# Designing a minibinder against a DUF3828 domain-containing protein

Target, a DUF3828 domain-containing protein from Alphaproteobacteria: MTIACAPLLLMPLAAHAAGPETPEAFGQLFCKASVAGDMAEVEANLTPWLAGLIAEARARNAAAERAFPDEKPPLGDGLPWRSWQDYADGCAVGPVTKTADRAGVEIRYSFASSPDANYTDKLVLVPSNDTPSFWQLDDIELIDQTTMRTNLAAALPTSPSN

Starting minibinder: REEEEEEEERRREASPEGEEVRRVIREILREDGVDPSDSRKTLIEVPKKKPKLRFLFTLKELKRLYREVVGE

The predicted pose of the binder on its target:
């Protein structure tokens, strides 16, 4: 007679859309979103800090657009996901640099009819506090040595900083 | 539509922000050692001087404004 053990409830892994488990997997997700022009899956994998900053920036951009509908709002039609607003034809994951709790992922954009427009940005990734096997986007480093965070702050000053 | 997009592009380029892009490009082109045939190097410097201009214009629009300034 086998002793009855409480069976572990093995739930099927129906949530196959678990977060990206490597910096390289995040890079592929980011490239796919960038070429498709739909950043929703990237936005599901942000650090709370970056997600909060983006939410604030969007709210202020929308308020500016409503207050001054005849003027271009400060962020225009989007967020600074990349150095140039134009959609690239291709996107490739480049070298990954990794420390104990941070990774950098090169994102290499290509323009088939205009290769001189090709450029590389760099993602800044951090492990999730809630699920440390998953990586989250914390910032993006642009070709001019500015970042997504600094560009959001510069475009939307709430008040003069001292 | 395509006509609406072209009109919006013309409006943006004629706006005060578009004039600021032209002014900034002229400033960069006056610097020593700048090659006016190398638009990419000049256009990378535009958002360094005025960060919000990156968000308001595509690279395509910036290249058009650049060509206008160089043709002066």
């Amino acid at each position: 007679m086998t002793i009855a053990c409480a069976p572990l409830l093995l739930m099927p892994l129906a949530a196959h859309a678990a977060g990206p488990e490597t910096p390289e997997a995040f890079g592929q997700l980011f490239c796919k979103a960038s070429v498709a022009g739909d950043m929703a899956e990237v936005e599901a994998n942000l650090t709370p800090w970056l997600a909060g900053l983006i939410a604030e920036a969007r709210a202020r951009n929308a308020a500016a657009e409503r207050a001054f509908p005849d003027e271009k709002p400060p962020l225009g039609d989007g967020l600074p996901w990349r150095s140039w607003q134009d959609y690239a034809d291709g996107c490739a994951v480049g070298p990954v640099t990794k420390t104990a709790d941070r990774a950098g992922v090169e994102i290499r954009y290509s323009f088939a009819s205009s290769p001189d427009a090709n450029y590389t940005d760099k993602l800044v990734l951090v492990p999730s506090n809630d699920t440390p096997s998953f990586w989250q986007l914390d910032d993006i480093e642009l070709i001019d040595q500015t970042t997504m965070r600094t560009n959001l702050a510069a475009a939307l000053p709430t008040s003069p900083s001292n | 539509r395509e006509e609406e997009e072209e009109e919006e592009e013309r409006r943006r380029e004629a706006s005060p922000e578009g004039e600021e892009v032209r002014r900034v490009i002229r400033e960069i082109l006056r610097e020593d050692g700048v090659d006016p045939s190398d638009s990419r190097k000049t256009l990378i410097e535009v958002p360094k001087k005025k960060p919000k201009l990156r968000f308001l214009f595509t690279l395509k629009e910036l290249k058009r404004l650049y060509r206008e300034v160089v043709g002066e």

All structures and binding outcomes below came from computation, and none was measured in an experiment.

## Helices 3 and 5 around target Trp84 and Asn118

Round 1 introduced p.Arg40Tyr and p.Leu59Asn into the starting binder, the first baseline, and predicted binding was greatly reduced. Arg40 in helix 3 had hydrogen-bonded to the backbone of target Asp116 and Asn118. Leu59 in helix 5 had rested on target Trp84, with its backbone bonded to target Asp86. The variant could not be placed reliably, and either mutation could have been responsible.

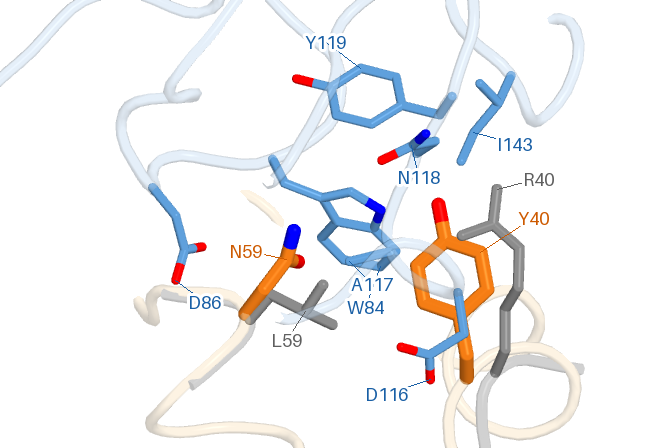
Mutations p.Arg40Tyr and p.Leu59Asn, overlaid on the baseline pose near target Trp84, Asp86, Asp116 and Asn118, with old side chains gray, new ones orange and target residues blue. Here and below, any dashes link polar atoms that lie close in one sampled model; only those that persist from model to model count as bonds in the text.

Round 2 paired p.Arg40Ile with p.Thr58Val and was predicted to weaken binding severely. No dependable pose emerged. Isoleucine's side chain could not donate arginine's hydrogen bonds, and valine removed a hydroxyl from the binder loop beside target Asp86.

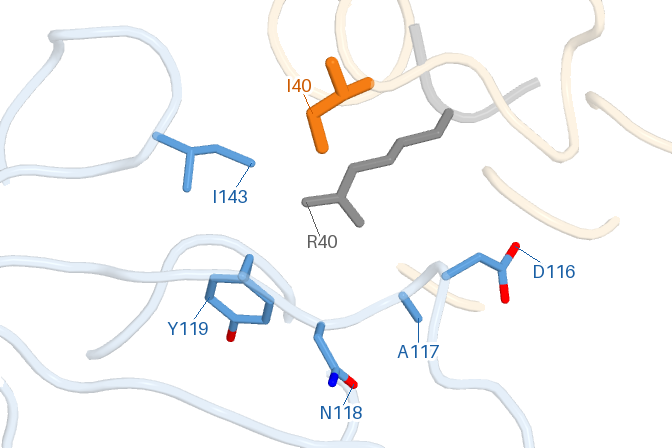
Mutation p.Arg40Ile, overlaid on the baseline pose near target Asp116 and Asn118.

In round 3, p.Pro47Val greatly improved predicted binding and was carried into the baseline. Valine lay against target Trp84, as proline had. Binder Ile44 now reached that ring too, while binder Arg54 lost its packing on target Leu142. Proline lacks the backbone NH that helices use for hydrogen bonding, so replacing it may have steadied helix 3 while preserving a nonpolar contact.

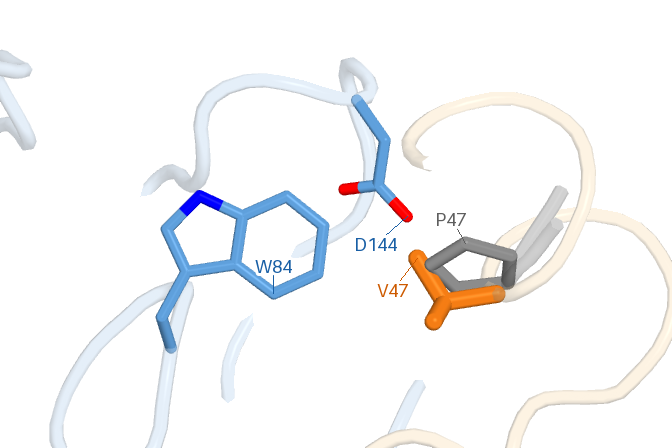
Mutation p.Pro47Val beside target Trp84 and Asp144.

Round 4 tested p.Leu59Val alone, and predicted binding fell sharply, leaving no trustworthy pose. Valine is also hydrophobic, but it is shorter and less suited to helices. Leucine's reach and shape probably mattered for covering target Trp84 while holding the binder backbone against target Asp86.

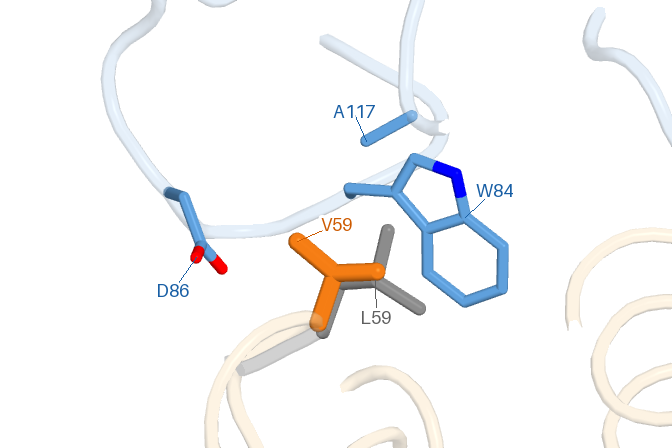
Mutation p.Leu59Val near target Trp84, Asp86 and Ala117.

With p.Lys63Arg in round 5, predicted binding was essentially unchanged, and the baseline stood. This helix 5 position kept its salt bridge to target Asp116 and added a hydrogen bond to target Ser114, while binder Arg40 lost its bond to the Asp116 backbone. The gain and loss may have cancelled.

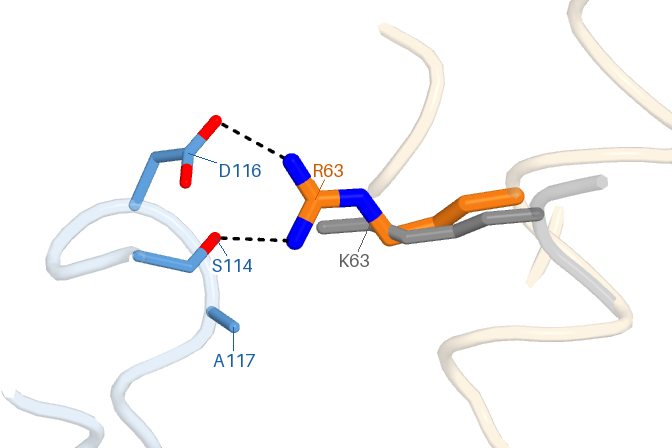
Mutation p.Lys63Arg beside target Ser114, Asp116 and Ala117.

Round 6, p.Arg67Lys, also left predicted binding about the same and was not kept. Farther along helix 5, neither side chain made lasting contact with the target.

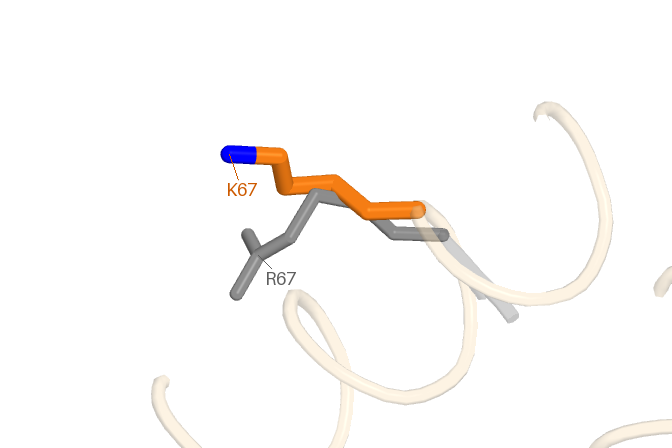
Mutation p.Arg67Lys, with no target residue close enough to draw.

## Helix 4 and its neighbors, from target Asp144 to Asp116

Round 7 combined p.Arg40Leu and p.Arg54Ser, and predicted binding was much reduced, with no credible pose. Arg54 in helix 4 had formed a salt bridge with target Asp144 and hydrogen bonds to target Asn151 and the Ser83 backbone. Serine was presumably too short to span that network, although the loss of Arg40 clouded the attribution.

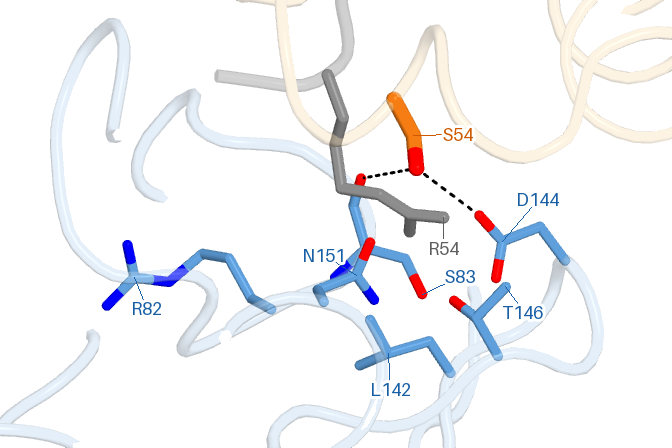
Mutation p.Arg54Ser among target Ser83, Asp144, Thr146 and Asn151.

In round 8, p.Arg40Lys, p.Thr58Ser, p.Leu62Phe and p.Lys63Arg together improved predicted binding, and all four entered the baseline. Lys40 kept the bond to the target Asn118 backbone but not to Asp116, which Arg63 engaged along with target Ser114. Ser58 only grazed target Asp86. In helix 5, Phe62 set an aromatic ring against target Trp84, while binder Ile44 left that ring and binder Val47 gained contact with target Asp144. Aromatic packing was a plausible benefit, but it was not isolated.

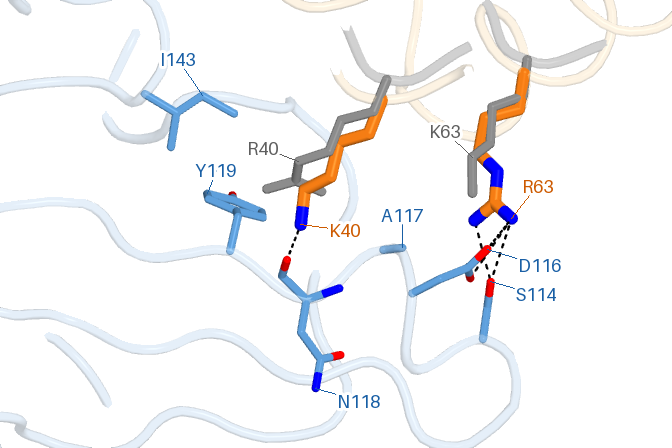
Mutations p.Arg40Lys and p.Lys63Arg near target Ser114, Asp116 and Asn118.

Round 9 brought p.Lys40Ser, p.Val47Tyr, p.Lys52Val and p.Lys60Ala, which were predicted to weaken binding greatly. The pose became unreliable. Serine may have fallen short of target Asn118, and tyrosine may have crowded target Trp84 and Asp144. Binder Lys52 had packed against target Ala154, whereas binder Lys60 had bonded to target Asp86 through its backbone, which alanine could in principle still do.

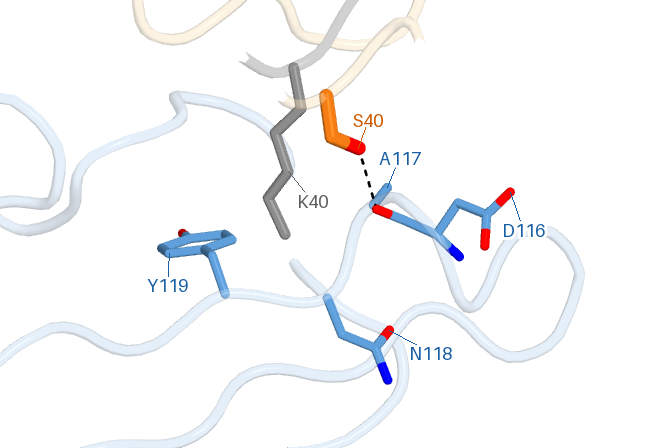
Mutation p.Lys40Ser near target Asp116 and Asn118.

The lone mutation of round 10, p.Arg63Val, reduced predicted binding. The salt bridge to target Asp116 and hydrogen bond to target Ser114 disappeared, though binder Lys52 gained contact with target Ala155. Since lysine and arginine had performed alike, a long, positively charged side chain seemed to be what mattered.

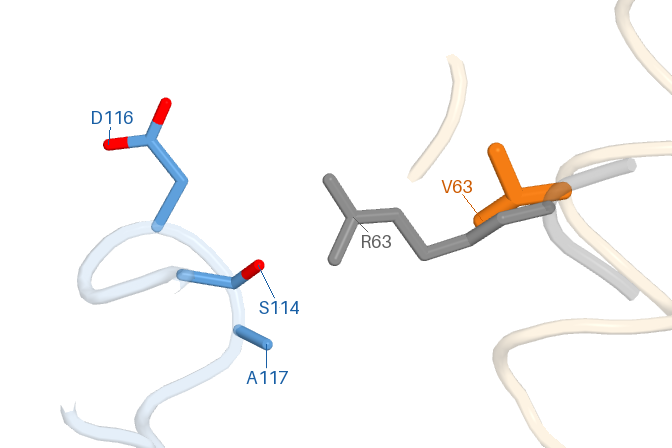
Mutation p.Arg63Val opposite target Ser114 and Asp116.

## The binder's periphery and the face toward target Lys72 and Trp84

Predicted binding was effectively unchanged by p.Ser15Thr in round 11, so serine stayed. Neither residue at this binder loop position engaged the target steadily.

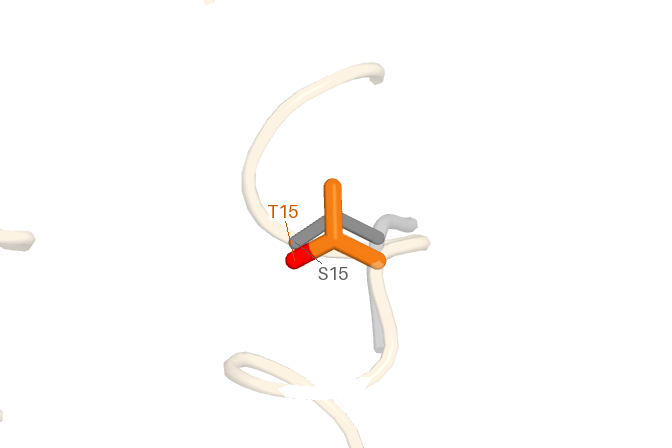
Mutation p.Ser15Thr, with no target residue within drawing range.

Round 12 made p.Leu43Asn, p.Leu56Ala, p.Leu59Ala and p.Phe62Leu, and predicted binding dropped steeply. Asn43 in helix 3 scarcely reached target Trp84, where leucine had packed. Ala56 in helix 4 traded packing on target Lys72 for a backbone hydrogen bond. Ala59 and Leu62 still met Trp84, but with smaller surfaces, and binder Arg63 lost its bonds to target Ser114 and Asp116. Thinner hydrophobic coverage probably loosened this whole side.

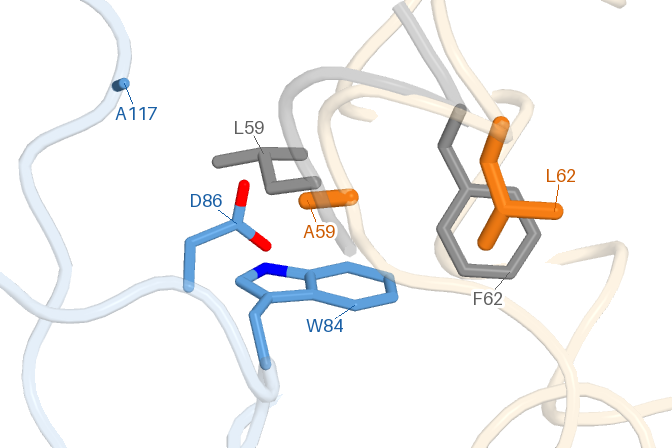
Mutations p.Leu59Ala and p.Phe62Leu near target Trp84, Asp86 and Ala117.

In round 13, p.Arg12Lys, p.Pro51Leu, p.Lys52Asp and p.Phe62Gly were predicted to weaken binding drastically, and no convincing complex formed. Glycine removed the ring facing target Trp84, and both helix 4 residues touching target Ala154 were replaced. Lys12 in helix 1 preserved a positive charge that had sat close to the like-charged target Lys72. The individual effects could not be separated.

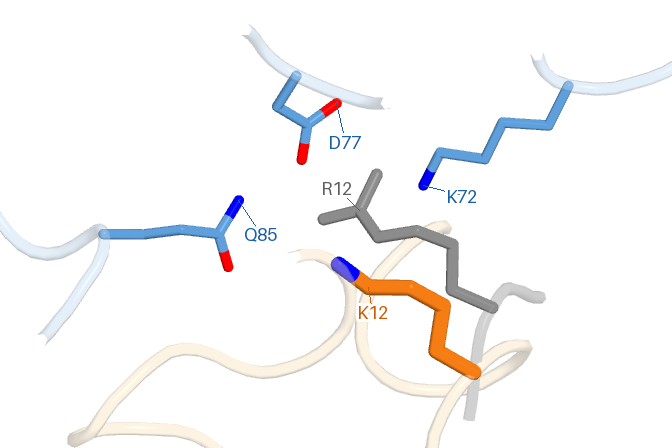
Mutation p.Arg12Lys near target Lys72 and Asp77.

Round 14 applied p.Arg23Glu and p.Glu61Gln, which improved predicted binding and joined the baseline. Neither position, in helices 2 and 5 respectively, held a steady target contact before or after. Binder Arg12, however, gained a salt bridge to target Asp77. The altered charge distribution may have helped indirectly, but the contacts did not show how.

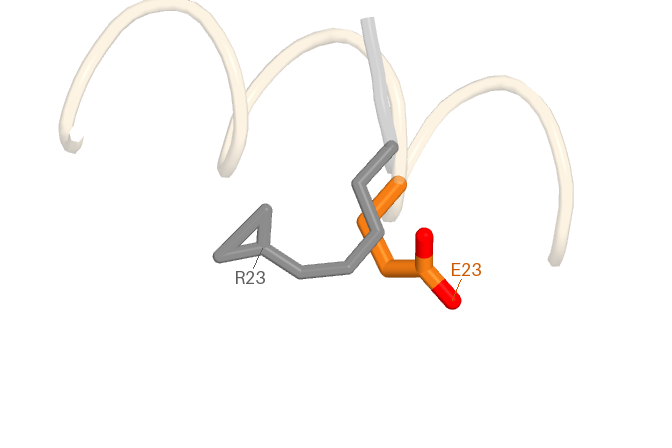
Mutation p.Arg23Glu, with no target residue near enough to show.

With p.Leu43Phe and p.Leu56Phe in round 15, predicted binding was greatly reduced. Phe43 packed against target Trp84, which leucine by then only brushed, and Phe56 reached target Gly76 as well as Lys72. These added contacts did not explain the decline, though the larger rings may have strained the fit.

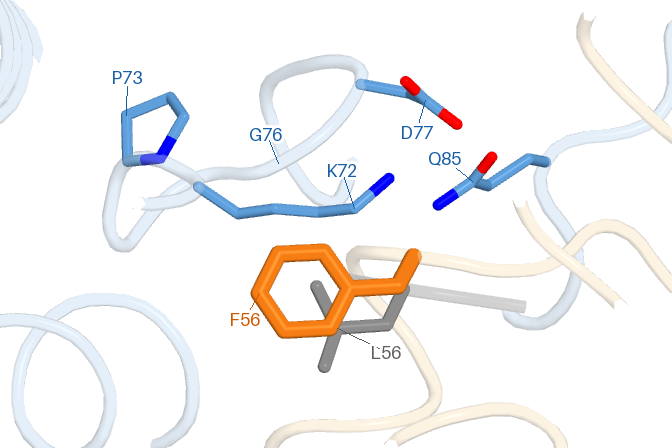
Mutation p.Leu56Phe beside target Lys72, Gly76 and Asp77.

Round 16, p.Arg12Trp with p.Phe62Leu, was predicted to weaken binding. Trp12 still lay against target Lys72 but could not form the salt bridge to target Asp77, and Leu62 stayed on target Trp84. Binder Phe55 lost its backbone bond to Asp77, and binder Arg54 its packing on target Asn151. Relieving the like-charge pairing with Lys72 apparently did not offset these losses.

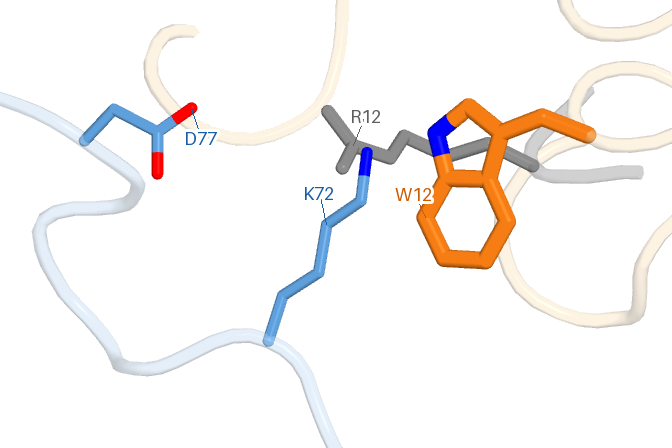
Mutation p.Arg12Trp beside target Lys72 and Asp77.

## The central loop and its flanking helices at target Gln85 and Asp86

Round 17 combined p.Leu43Met, p.Val47Thr, p.Ser58Lys and p.Arg63Lys, and predicted binding was reduced. Met43 and Thr47 both met target Trp84, Thr47 hydrogen-bonded to target Asp144, and Lys58 packed against target Asp86. Lys63 kept the salt bridge to target Asp116 but lost target Ser114 and Ala117. Because lysine and arginine had been comparable there in round 5, the contacts offered no clear cause.

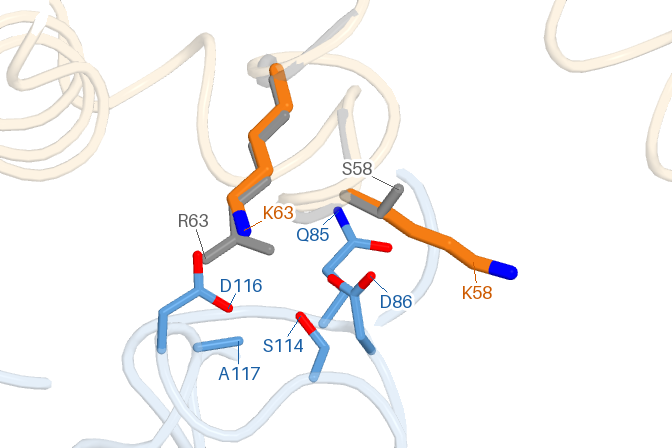
Mutations p.Arg63Lys and p.Ser58Lys near target Gln85, Asp86, Ser114 and Asp116.

In round 18, p.Arg12Ile, p.Phe55Leu, p.Phe57Gln and p.Phe62Tyr strongly reduced predicted binding. The binder shifted on the target. Phe55 in helix 4 had nestled among target Leu75, Pro80, Asn151 and Ala155, whereas leucine touched only target Lys72. Ile12 lost contact, and binder Pro51 and Arg54 gave up interactions too. Tyr62 remained on target Trp84, and Gln57 in the loop made new bonds to target Asp77 and Gln85. Losing the Phe55 anchor was a likely contributor, though it was never tested alone.

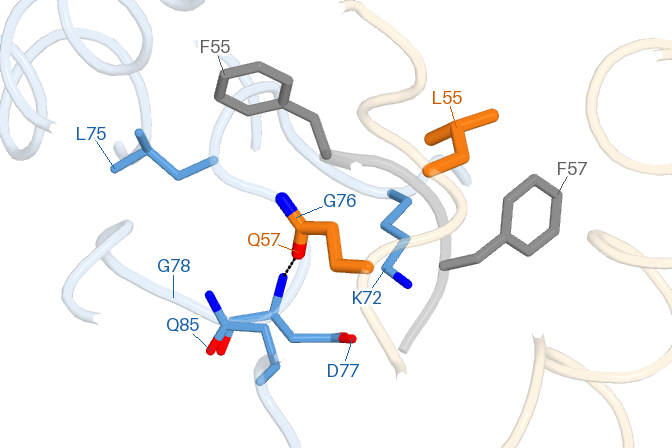
Mutations p.Phe55Leu and p.Phe57Gln near target Lys72, Leu75, Asp77 and Gln85, with the old binder overlaid on the new pose.

Round 19 introduced p.Pro51Glu, p.Leu56Val, p.Phe57Tyr and p.Arg63Gln, and predicted binding was far weaker. Glu51 left target Ala154, Val56 hardly reached target Lys72, and neutral Gln63 lost the salt bridge to target Asp116. Tyr57, like phenylalanine, merely skimmed target Gln85. Binder Arg12 and Phe55 also lost their bonds to target Asp77, suggesting that several edges of the interface loosened together.

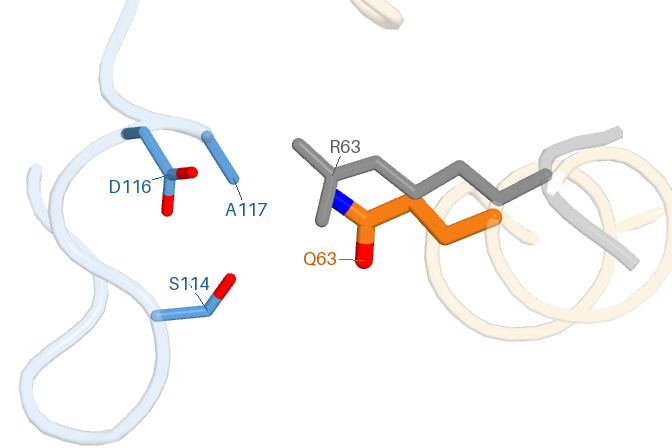
Mutation p.Arg63Gln opposite target Ser114, Asp116 and Ala117.

## The whole interface

The best design was the baseline from round 14, carrying p.Arg23Glu, p.Arg40Lys, p.Pro47Val, p.Thr58Ser, p.Glu61Gln, p.Leu62Phe and p.Lys63Arg. Its predicted binding was greatly improved over the start, and its interface was modelled with confidence.

Final sequence: REEEEEEEERRREASPEGEEVREVIREILREDGVDPSDSKKTLIEVVKKKPKLRFLFSLKQFRRLYREVVGE

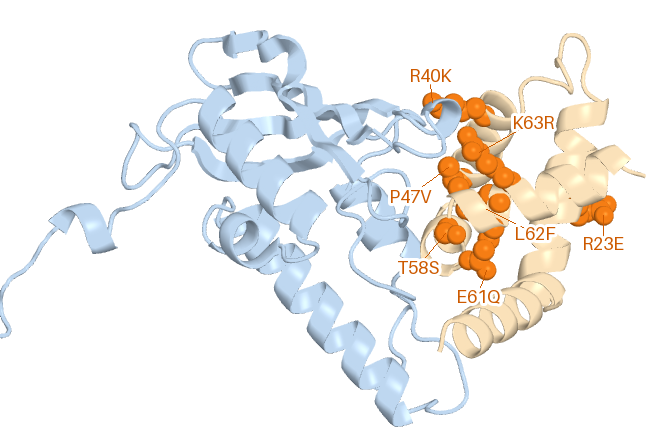
The final complex, with the target pale blue, the binder pale orange and side chains that differ from the start shown as orange spheres.

The predictions favored nonpolar coverage of target Trp84 by binder Val47, Leu59 and Phe62, with the clearest evidence at positions 47 and 59. They also favored a long, positive side chain at binder position 63, facing target Asp116.

Combined mutations gave less certain support for the remaining binder positions. These were Phe55 against target Leu75 and Pro80, Arg54 at target Asp144 and Asn151, Arg12 at target Asp77, and lysine or arginine at 40 reaching the target Asn118 backbone. Binder Pro51 on target Ala154 and binder Leu56 on target Lys72 also appeared worth preserving.

The predictions argued against proline at binder position 47, shortening Leu59, removing the positive charges at 12, 40, 54 or 63, and enlarging both 43 and 56 to phenylalanine. Extra contacts alone did not ensure stronger predicted binding.